# A nanobody against a TonB C-terminal domain-containing protein

The nanobody covers a patch of β-strands, with neighbouring loops and part of a helix, on a TonB C-terminal domain-containing protein from a Flavobacteriales bacterium. Every structure and outcome here is computed, and none is measured.

Target sequence: MNKLIITLFLIVPLVGLSQSSEELKFDELFTQLDTMPTYVDGEEALLQFFNENSSMKFIKKKKYGSLVSINFIVSKEGKVYEPKVLVSTTKEKGEEVKRLILLTHWEPGIRKGKKVNVSHNLVVNVE

Starting nanobody: QVQLVESGGGLVQPGGSLRLSCAASGFTSRVLFMGWFRQDPGKEREFVAALSWSGDIIAYADSVKGRFTISRDNAKNTLYLQMNNPKPEDTAVYYCARFVQEPVGGTDRVYDYWGQGTQVTVSS

Structure prediction before any mutation:
């Protein structure tokens, strides 16, 4: 199972945006890794990116009603595919996180010295 | 074959209480989250509460803050929603859900599973 690099969560998949993503070959996904995918310069840089590209406020410390959890695939090229909101306290927050994650680029996961496609879980807090 | 079965719905008076149950069976893969959602006719399904499998992450919709409590009993593989001080606005069909990470053809994807729902009616 994928290990969480950043711990936050959720909501129900939103129809309509999933069709913008290129599908990956499923038999190339890996769940056991030497190195997990990471955002360049880490969690704080990702939060800054979200705040710079959204009218919503993204925060480090969870607050009541702030939680959004999203699952997505990071390809071996570092591109994001197939985002799925698992939990979001409102539909609007989930939609926004889904939009933002598709704009990100990641350092890919590594297995046996090679870049691999991997499923990744991310939780963020939105005021 | 996986199954989620809600029970405990019904008619409740404002200020009373009601406990919903969701019995799970057949799940063998890693559960990430369990949750409660609700839906009025003609409206989209909305989030109510969620609990991570580890129990360390709990989230509630603002509309139920301080009134509803999500919990589970691992021995019975059952998720609960304790509804205290319900309001007429809480009238809806309540669904339980699981978000499960499953290997499929050597892949590892997250699937959502849903029960059939249980009606909660809060009298005015």
């Amino acid at each position: 199972m994928n290990k969480l690099i950043i711990t936050l969560f959720l909501i129900v998949p939103l129809v309509g945006l999933s069709q913008s993503s290129e599908e990956l070959k499923f038999d190339e996904l890996f769940t056991q890794l030497d190195t997990m995918p990471t955002y360049v310069d880490g969690e704080e840089a990702l939060l800054q990116f979200f705040n710079e590209n959204s009218s919503m406020k993204f925060i480090k410390k969870k607050k009541y009603g702030s939680l959004v959890s999203i699952n997505f695939i990071v390809s071996k090229e570092g591109k994001v595919y197939e985002p799925k909101v698992l939990v979001s306290t409102t539909k609007e927050k989930g939609e926004e996180v889904k939009r933002l994650i598709l704009l990100t680029h990641w350092e890919p996961g590594i297995r046996k010295g090679k870049k691999v496609n991997v499923s990744h879980n991310l939780v963020v807090n939105v005021e | 074959q996986v199954q989620l079965v809600e029970s405990g719905g019904g008619l409740v008076q404002p200020g009373g209480s009601l406990r919903l149950s969701c019995a799970a069976s057949g799940f063998t893969s890693r559960v990430l989250f369990m949750g409660w959602f609700r839906q009025d006719p003609g409206k989209e399904r909305e989030f109510v509460a969620a609990l991570s499998w580890s129990g360390d992450i709990i989230a509630y919709a603002d509309s139920v803050k301080g009134r509803f409590t999500i919990s589970r009993d691992n021995a019975k593989n059952t998720l609960y929603l304790q509804m205290n001080n319900p309001k007429p606005e809480d009238t809806a069909v309540y669904y339980c859900a699981r978000f499960v990470q499953e290997p499929v053809g050597g892949t590892d994807r997250v699937y959502d599973y849903w029960g059939q729902g249980t009606q909660v009616t809060v009298s005015s």

Numbering is sequential along each chain and follows no antibody scheme. Replacements are always in the nanobody, and each mutant is built on and compared with the best design so far.

## 1. p.Arg30His/p.Asp56Tyr

Neither Arg30 in CDR1 nor Asp56 in CDR2 has a steady target contact. The mutant is predicted to bind worse. In a shifted pose, His30 grazes the target's Leu4 and Tyr56 its Lys62, which does little to explain the loss.

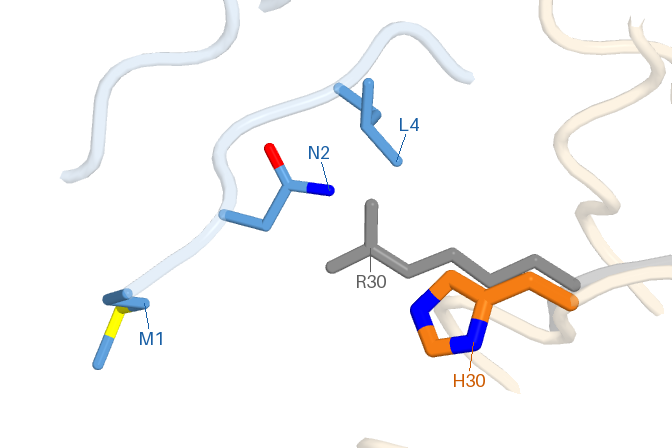
p.Arg30His, with the old side chain gray, the new one orange and target Met1, Asn2 and Leu4 blue. Each close-up shows one of several predicted models, with close polar atoms joined by dashes; the description keeps to bonds found in a majority of the models.

## 2. p.Phe33Ile/p.Tyr111Ile

Phe33 in CDR1 rests on the target's Ser69 and Val87, while Tyr111 in CDR3 only brushes Lys84. This pair comes out behind in the prediction. The pose moves, Ile33 meets Leu86 and Val87, and Ile111 has no lasting contact. Isoleucine may cover the strands less well than a flat ring, though either replacement could be responsible.

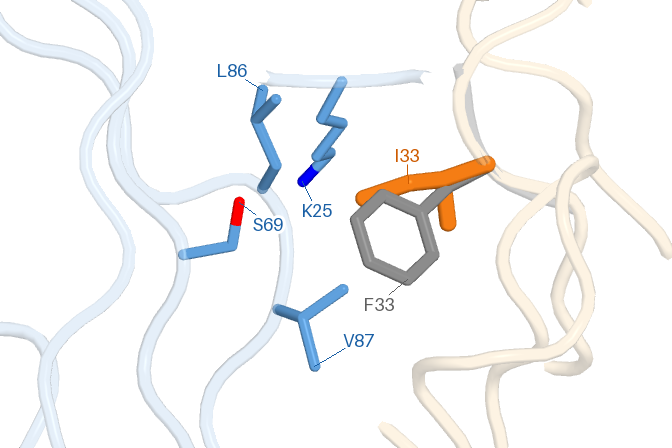
p.Phe33Ile near target Ser69, Leu86 and Val87, with the old binder laid onto the new pose.

## 3. p.Ala59Ser

Ala59 in CDR2 lies against the target's Leu67. Predicted binding is worse with serine. Ser59 still reaches Leu67 in an altered pose, but its hydroxyl probably gives up water without finding a partner on the nonpolar leucine.

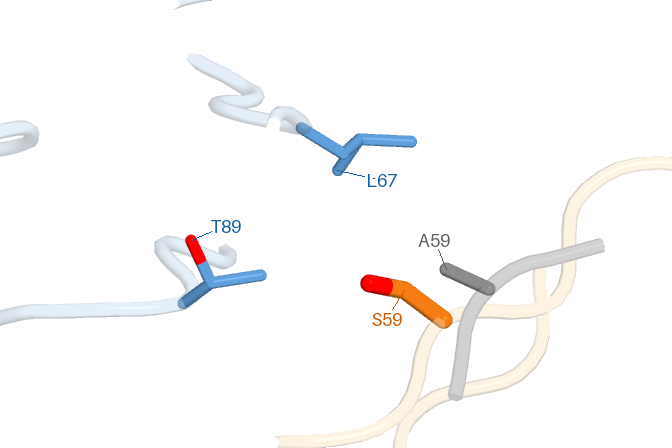
p.Ala59Ser with target Leu67 and Thr89.

## 4. p.Phe33Ile/p.Asp112Trp

Phe33 contacts the target's Ser69 and Val87, and Asp112 in CDR3 forms a salt bridge with Lys84. The mutant falls far behind in the prediction, with no reliable pose. Tryptophan cannot make that charge pair, which may compound the loss of the phenyl ring.

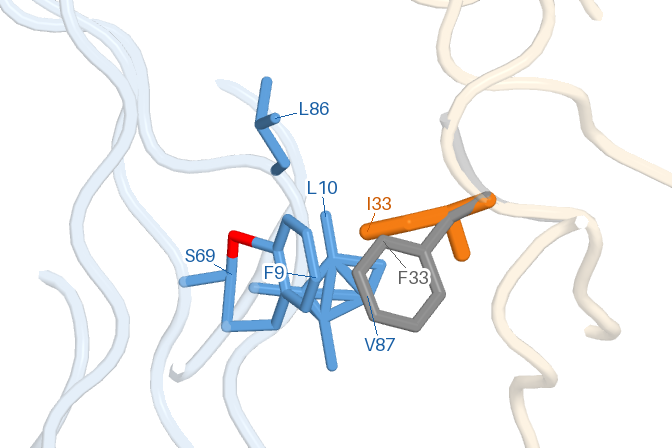
p.Phe33Ile laid onto the earlier design's pose, near target Ser69, Leu86 and Val87.

## 5. p.Asp56Tyr/p.Gly106Asp

Asp56 holds no steady contact, and Gly106 in CDR3 skims the target's Leu29. The mutant is predicted to bind far worse and cannot be placed with confidence. Aspartate might restrict the loop or repel the target's Asp27 and Glu28, but its effect is not separable from that of Tyr56.

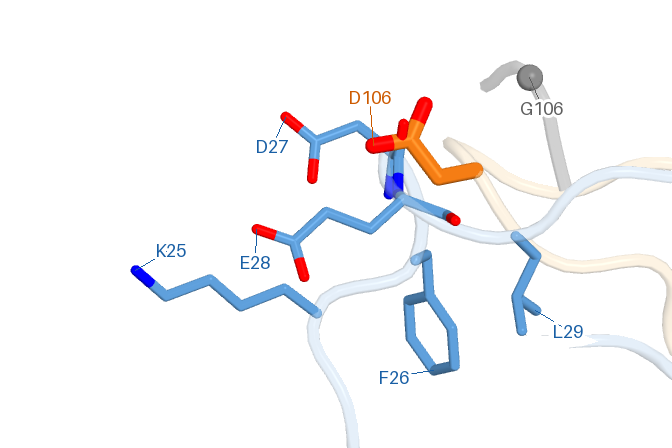
p.Gly106Asp laid onto the earlier design's pose, beside target Asp27, Glu28 and Leu29.

## 6. p.Phe33Lys/p.Asp112Met

These replacements remove the ring on the target's Ser69 and Val87 and the carboxylate paired with its Lys84. The prediction puts the mutant far behind and yields no trustworthy pose. A charge against nonpolar Val87 and a missing salt bridge are both plausible causes.

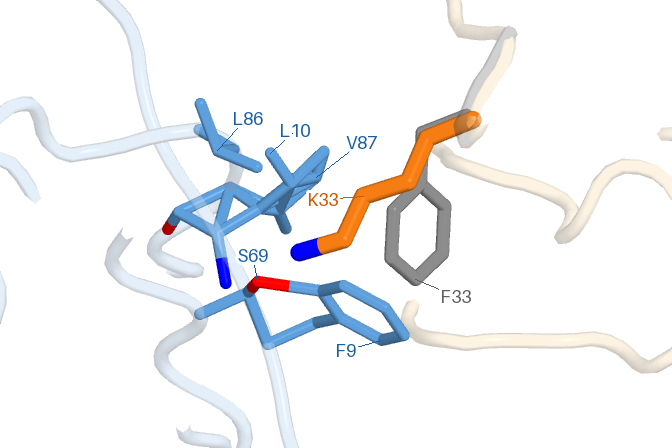
p.Phe33Lys laid onto the earlier design's pose, near target Ser69, Leu86 and Val87.

## 7. p.Phe99Ile/p.Thr107Ser

In CDR3, Phe99 sits on the target's Leu86 and Thr107 lightly touches Leu29. The mutant comes out ahead in the prediction and becomes the best design so far.

Ile99 keeps Leu86, and Ser107 settles against Leu29. As the pose shifts, the nanobody's Ile57 reaches target Val123, and its Ile58 makes a backbone hydrogen bond with Lys63. Ile58 also takes over the contact with target Tyr64 from framework Tyr60 and Lys65. This reseating of CDR2 may explain the gain, which cannot be credited to either replacement alone.

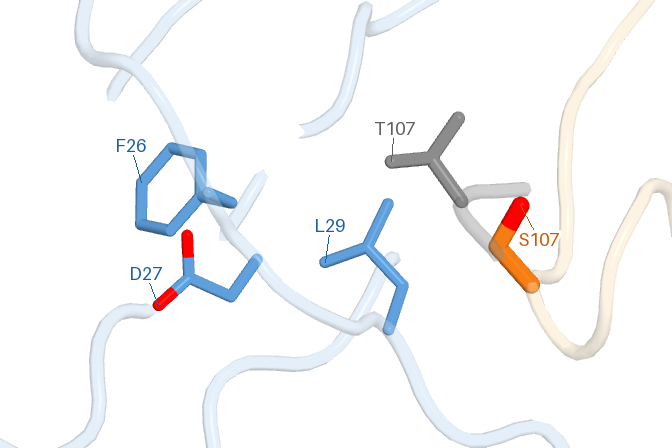
p.Thr107Ser with target Phe26, Asp27 and Leu29.

## 8. p.Gly106Trp/p.Val110Asp

Gly106 grazes the target's Leu29, and Val110 in CDR3 nestles against Asn71 and Leu86. Predicted binding is far worse. In a changed pose, Trp106 covers target Leu29, Phe30 and Thr31, while the nanobody's Ser107 and Asp108 lose their contacts there. Asp110 leaves the strands for a salt bridge with target Lys3. The new contacts apparently do not make up for those displaced.

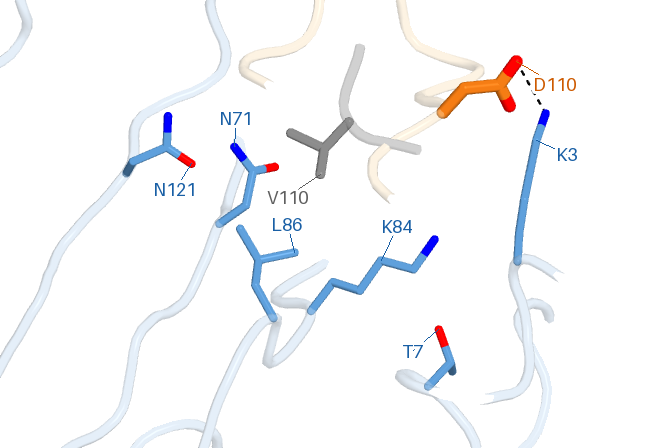
p.Val110Asp with target Lys3, Asn71, Lys84 and Leu86.

## 9. p.Ala50Tyr

Ala50 in CDR2 just reaches the target's Val87. With tyrosine, the design comes out far behind in the prediction and has no dependable pose. There is probably too little room for a ring between the nanobody and the strands.

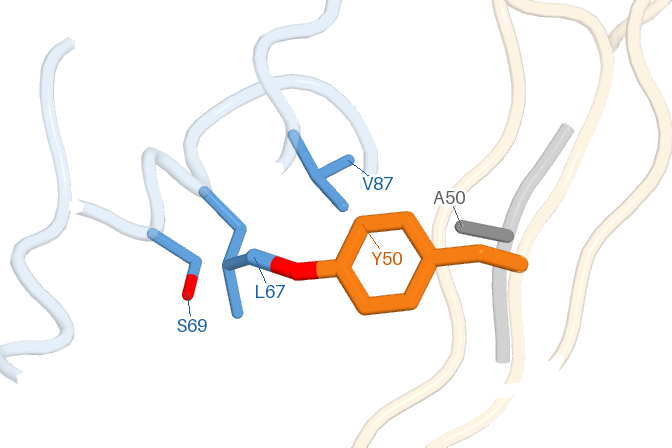
p.Ala50Tyr with target Leu67, Ser69 and Val87.

## 10. p.Phe33Tyr/p.Asp108Arg

Phe33 now spans the target's Leu67, Ser69 and Val87, and Asp108 in CDR3 leans on Thr31. The mutant is predicted to bind worse. Tyr33 hydrogen-bonds to Ser69 and touches Leu86 and Val87, but no longer Leu67. Arg108 meets Leu29 and Thr31, while the nanobody's Ser107 loses Leu29 in the shifted pose. The new hydrogen bond seems insufficient to offset the disturbed packing.

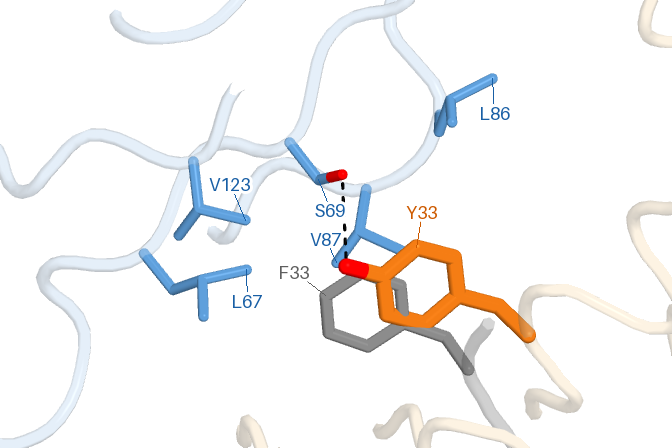
p.Phe33Tyr with target Leu67, Ser69, Leu86 and Val87.

## 11. p.Asp56Tyr/p.Tyr111Trp

Asp56 now brushes the target's Lys62 and Lys63, and Tyr111 has no persistent contact. The prediction leaves this mutant far behind, without a credible pose. Losing an acid near the lysines may matter, as may a larger ring in CDR3.

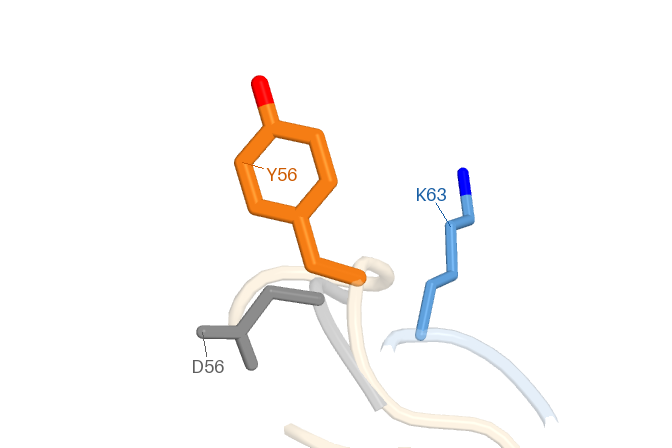
p.Asp56Tyr laid onto the earlier design's pose, beside target Lys63.

## 12. p.Asp56Lys

Here Asp56, at the fringe of the target's Lys62 and Lys63, is replaced alone. The mutant is predicted to bind far worse. Lys56 finds no steady partner, and the pose shifts. The nanobody's Ile57 loses Val123 and its Ile58 loses Lys63 and Tyr64, despite some new packing elsewhere. The lysine-rich target loop likely favors a negative charge nearby, which also fits the losses in mutants carrying Tyr56.

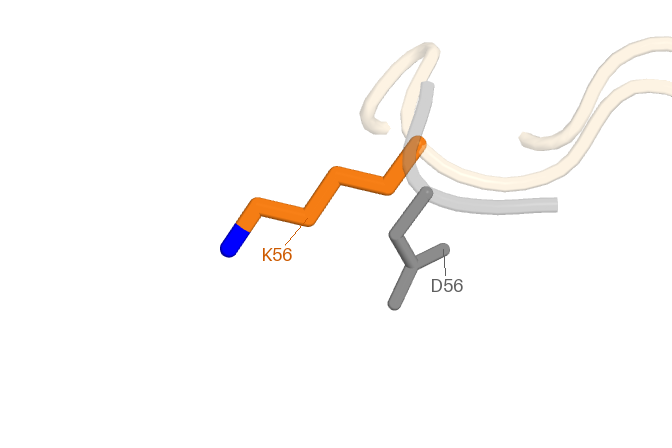
p.Asp56Lys, with no target residue close enough to be drawn.

## 13. p.Ile57Phe

Ile57 in CDR2 lies on the target's Leu67 and Val123. Phenylalanine comes out ahead in the prediction, making this the best design so far.

Phe57 keeps both contacts and extends to target Lys61. In the adjusted pose, the nanobody's Phe33 reaches Val123, and its Ile58 presses against Lys63 and adds a backbone hydrogen bond with Gly65. The larger ring probably fills this nonpolar patch better and steadies the adjoining backbone pairing.

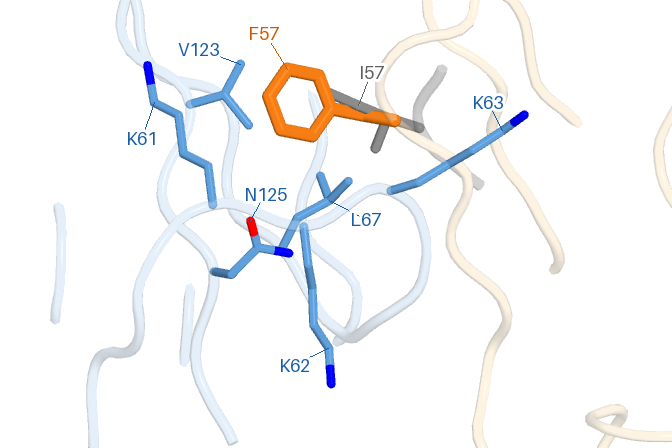
p.Ile57Phe with target Lys61, Leu67 and Val123.

## 14. p.Phe57Asp

Phe57 bridges the target's Lys61, Leu67 and Val123. Aspartate makes predicted binding far worse. Asp57 retains only Leu67, and as the pose moves, the nanobody's Ile58 loses Lys63 and its Phe33 loses Val123. Despite the nearby lysines, this position appears to need nonpolar bulk rather than an opposite charge.

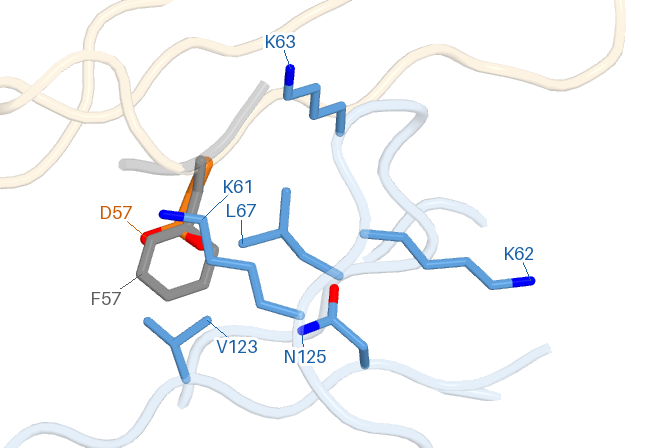
p.Phe57Asp with target Lys61, Leu67 and Val123.

## 15. p.Ile99Phe/p.Pro103Arg

Ile99 contacts the target's Leu86, while Pro103 in CDR3 has no stable partner. The mutant is predicted to bind better, and both replacements are kept.

The restored Phe99 covers Leu86 and Val87. Arg103 hydrogen-bonds to the backbone of target Leu29 and lies against Phe30. The nanobody's Ala50 also settles on Val87, its Gln101 on Thr31, and its Ser107 bonds to the Asp27 backbone. Broader strand coverage and a firmer hold on the loop could both contribute.

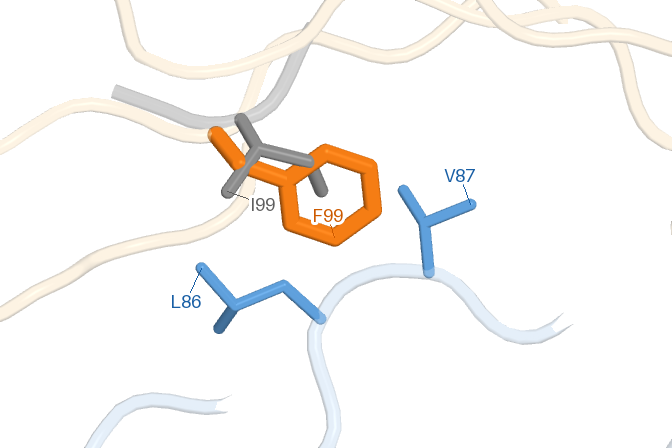
p.Ile99Phe with target Leu86 and Val87.

## What this target favors

The best design overall is mutant 15, which carries p.Ile57Phe/p.Pro103Arg/p.Thr107Ser relative to the start. It comes out far ahead of the starting nanobody in the prediction, with a confidently modelled interface.

Final nanobody: QVQLVESGGGLVQPGGSLRLSCAASGFTSRVLFMGWFRQDPGKEREFVAALSWSGDFIAYADSVKGRFTISRDNAKNTLYLQMNNPKPEDTAVYYCARFVQERVGGSDRVYDYWGQGTQVTVSS

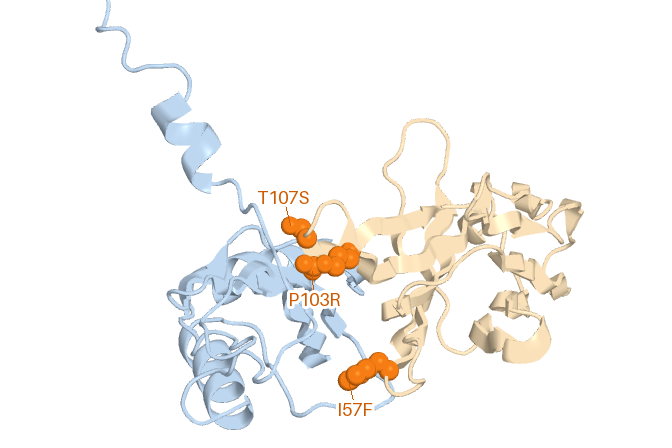
The whole final complex, with the target pale blue, the nanobody pale orange and side chains that differ from the start as orange spheres.

The predictions favor nonpolar cover for the target's Leu67, Leu86, Val87 and Val123. The nanobody supplies it through Phe33, Phe47, Phe57, Phe99 and Val110, with small alanines at 50 and 59. The ring at 57 has direct support, whereas position 99 appears in improved designs as both isoleucine and phenylalanine.

Polar contacts surround this core in the model. The nanobody's Ile58 pairs with the backbone of target Lys63 and Gly65, and its Arg103, Ser107 and Asp108 hydrogen-bond to the target loop from Asp27 to Thr31. Nanobody Glu44, Arg109 and Asp112 form salt bridges with target Lys91, Glu82 and Lys84, respectively, though none is tested alone.

The predictions favor keeping Asp56 near the target's lysine-rich loop, and avoiding lysine there, a bulky ring at 50, a hydroxyl at 59 or an acid at 57. Replacements at 33, 106, 108, 110, 111 and 112 also fare worse, but only in pairs, so the case against each is less certain.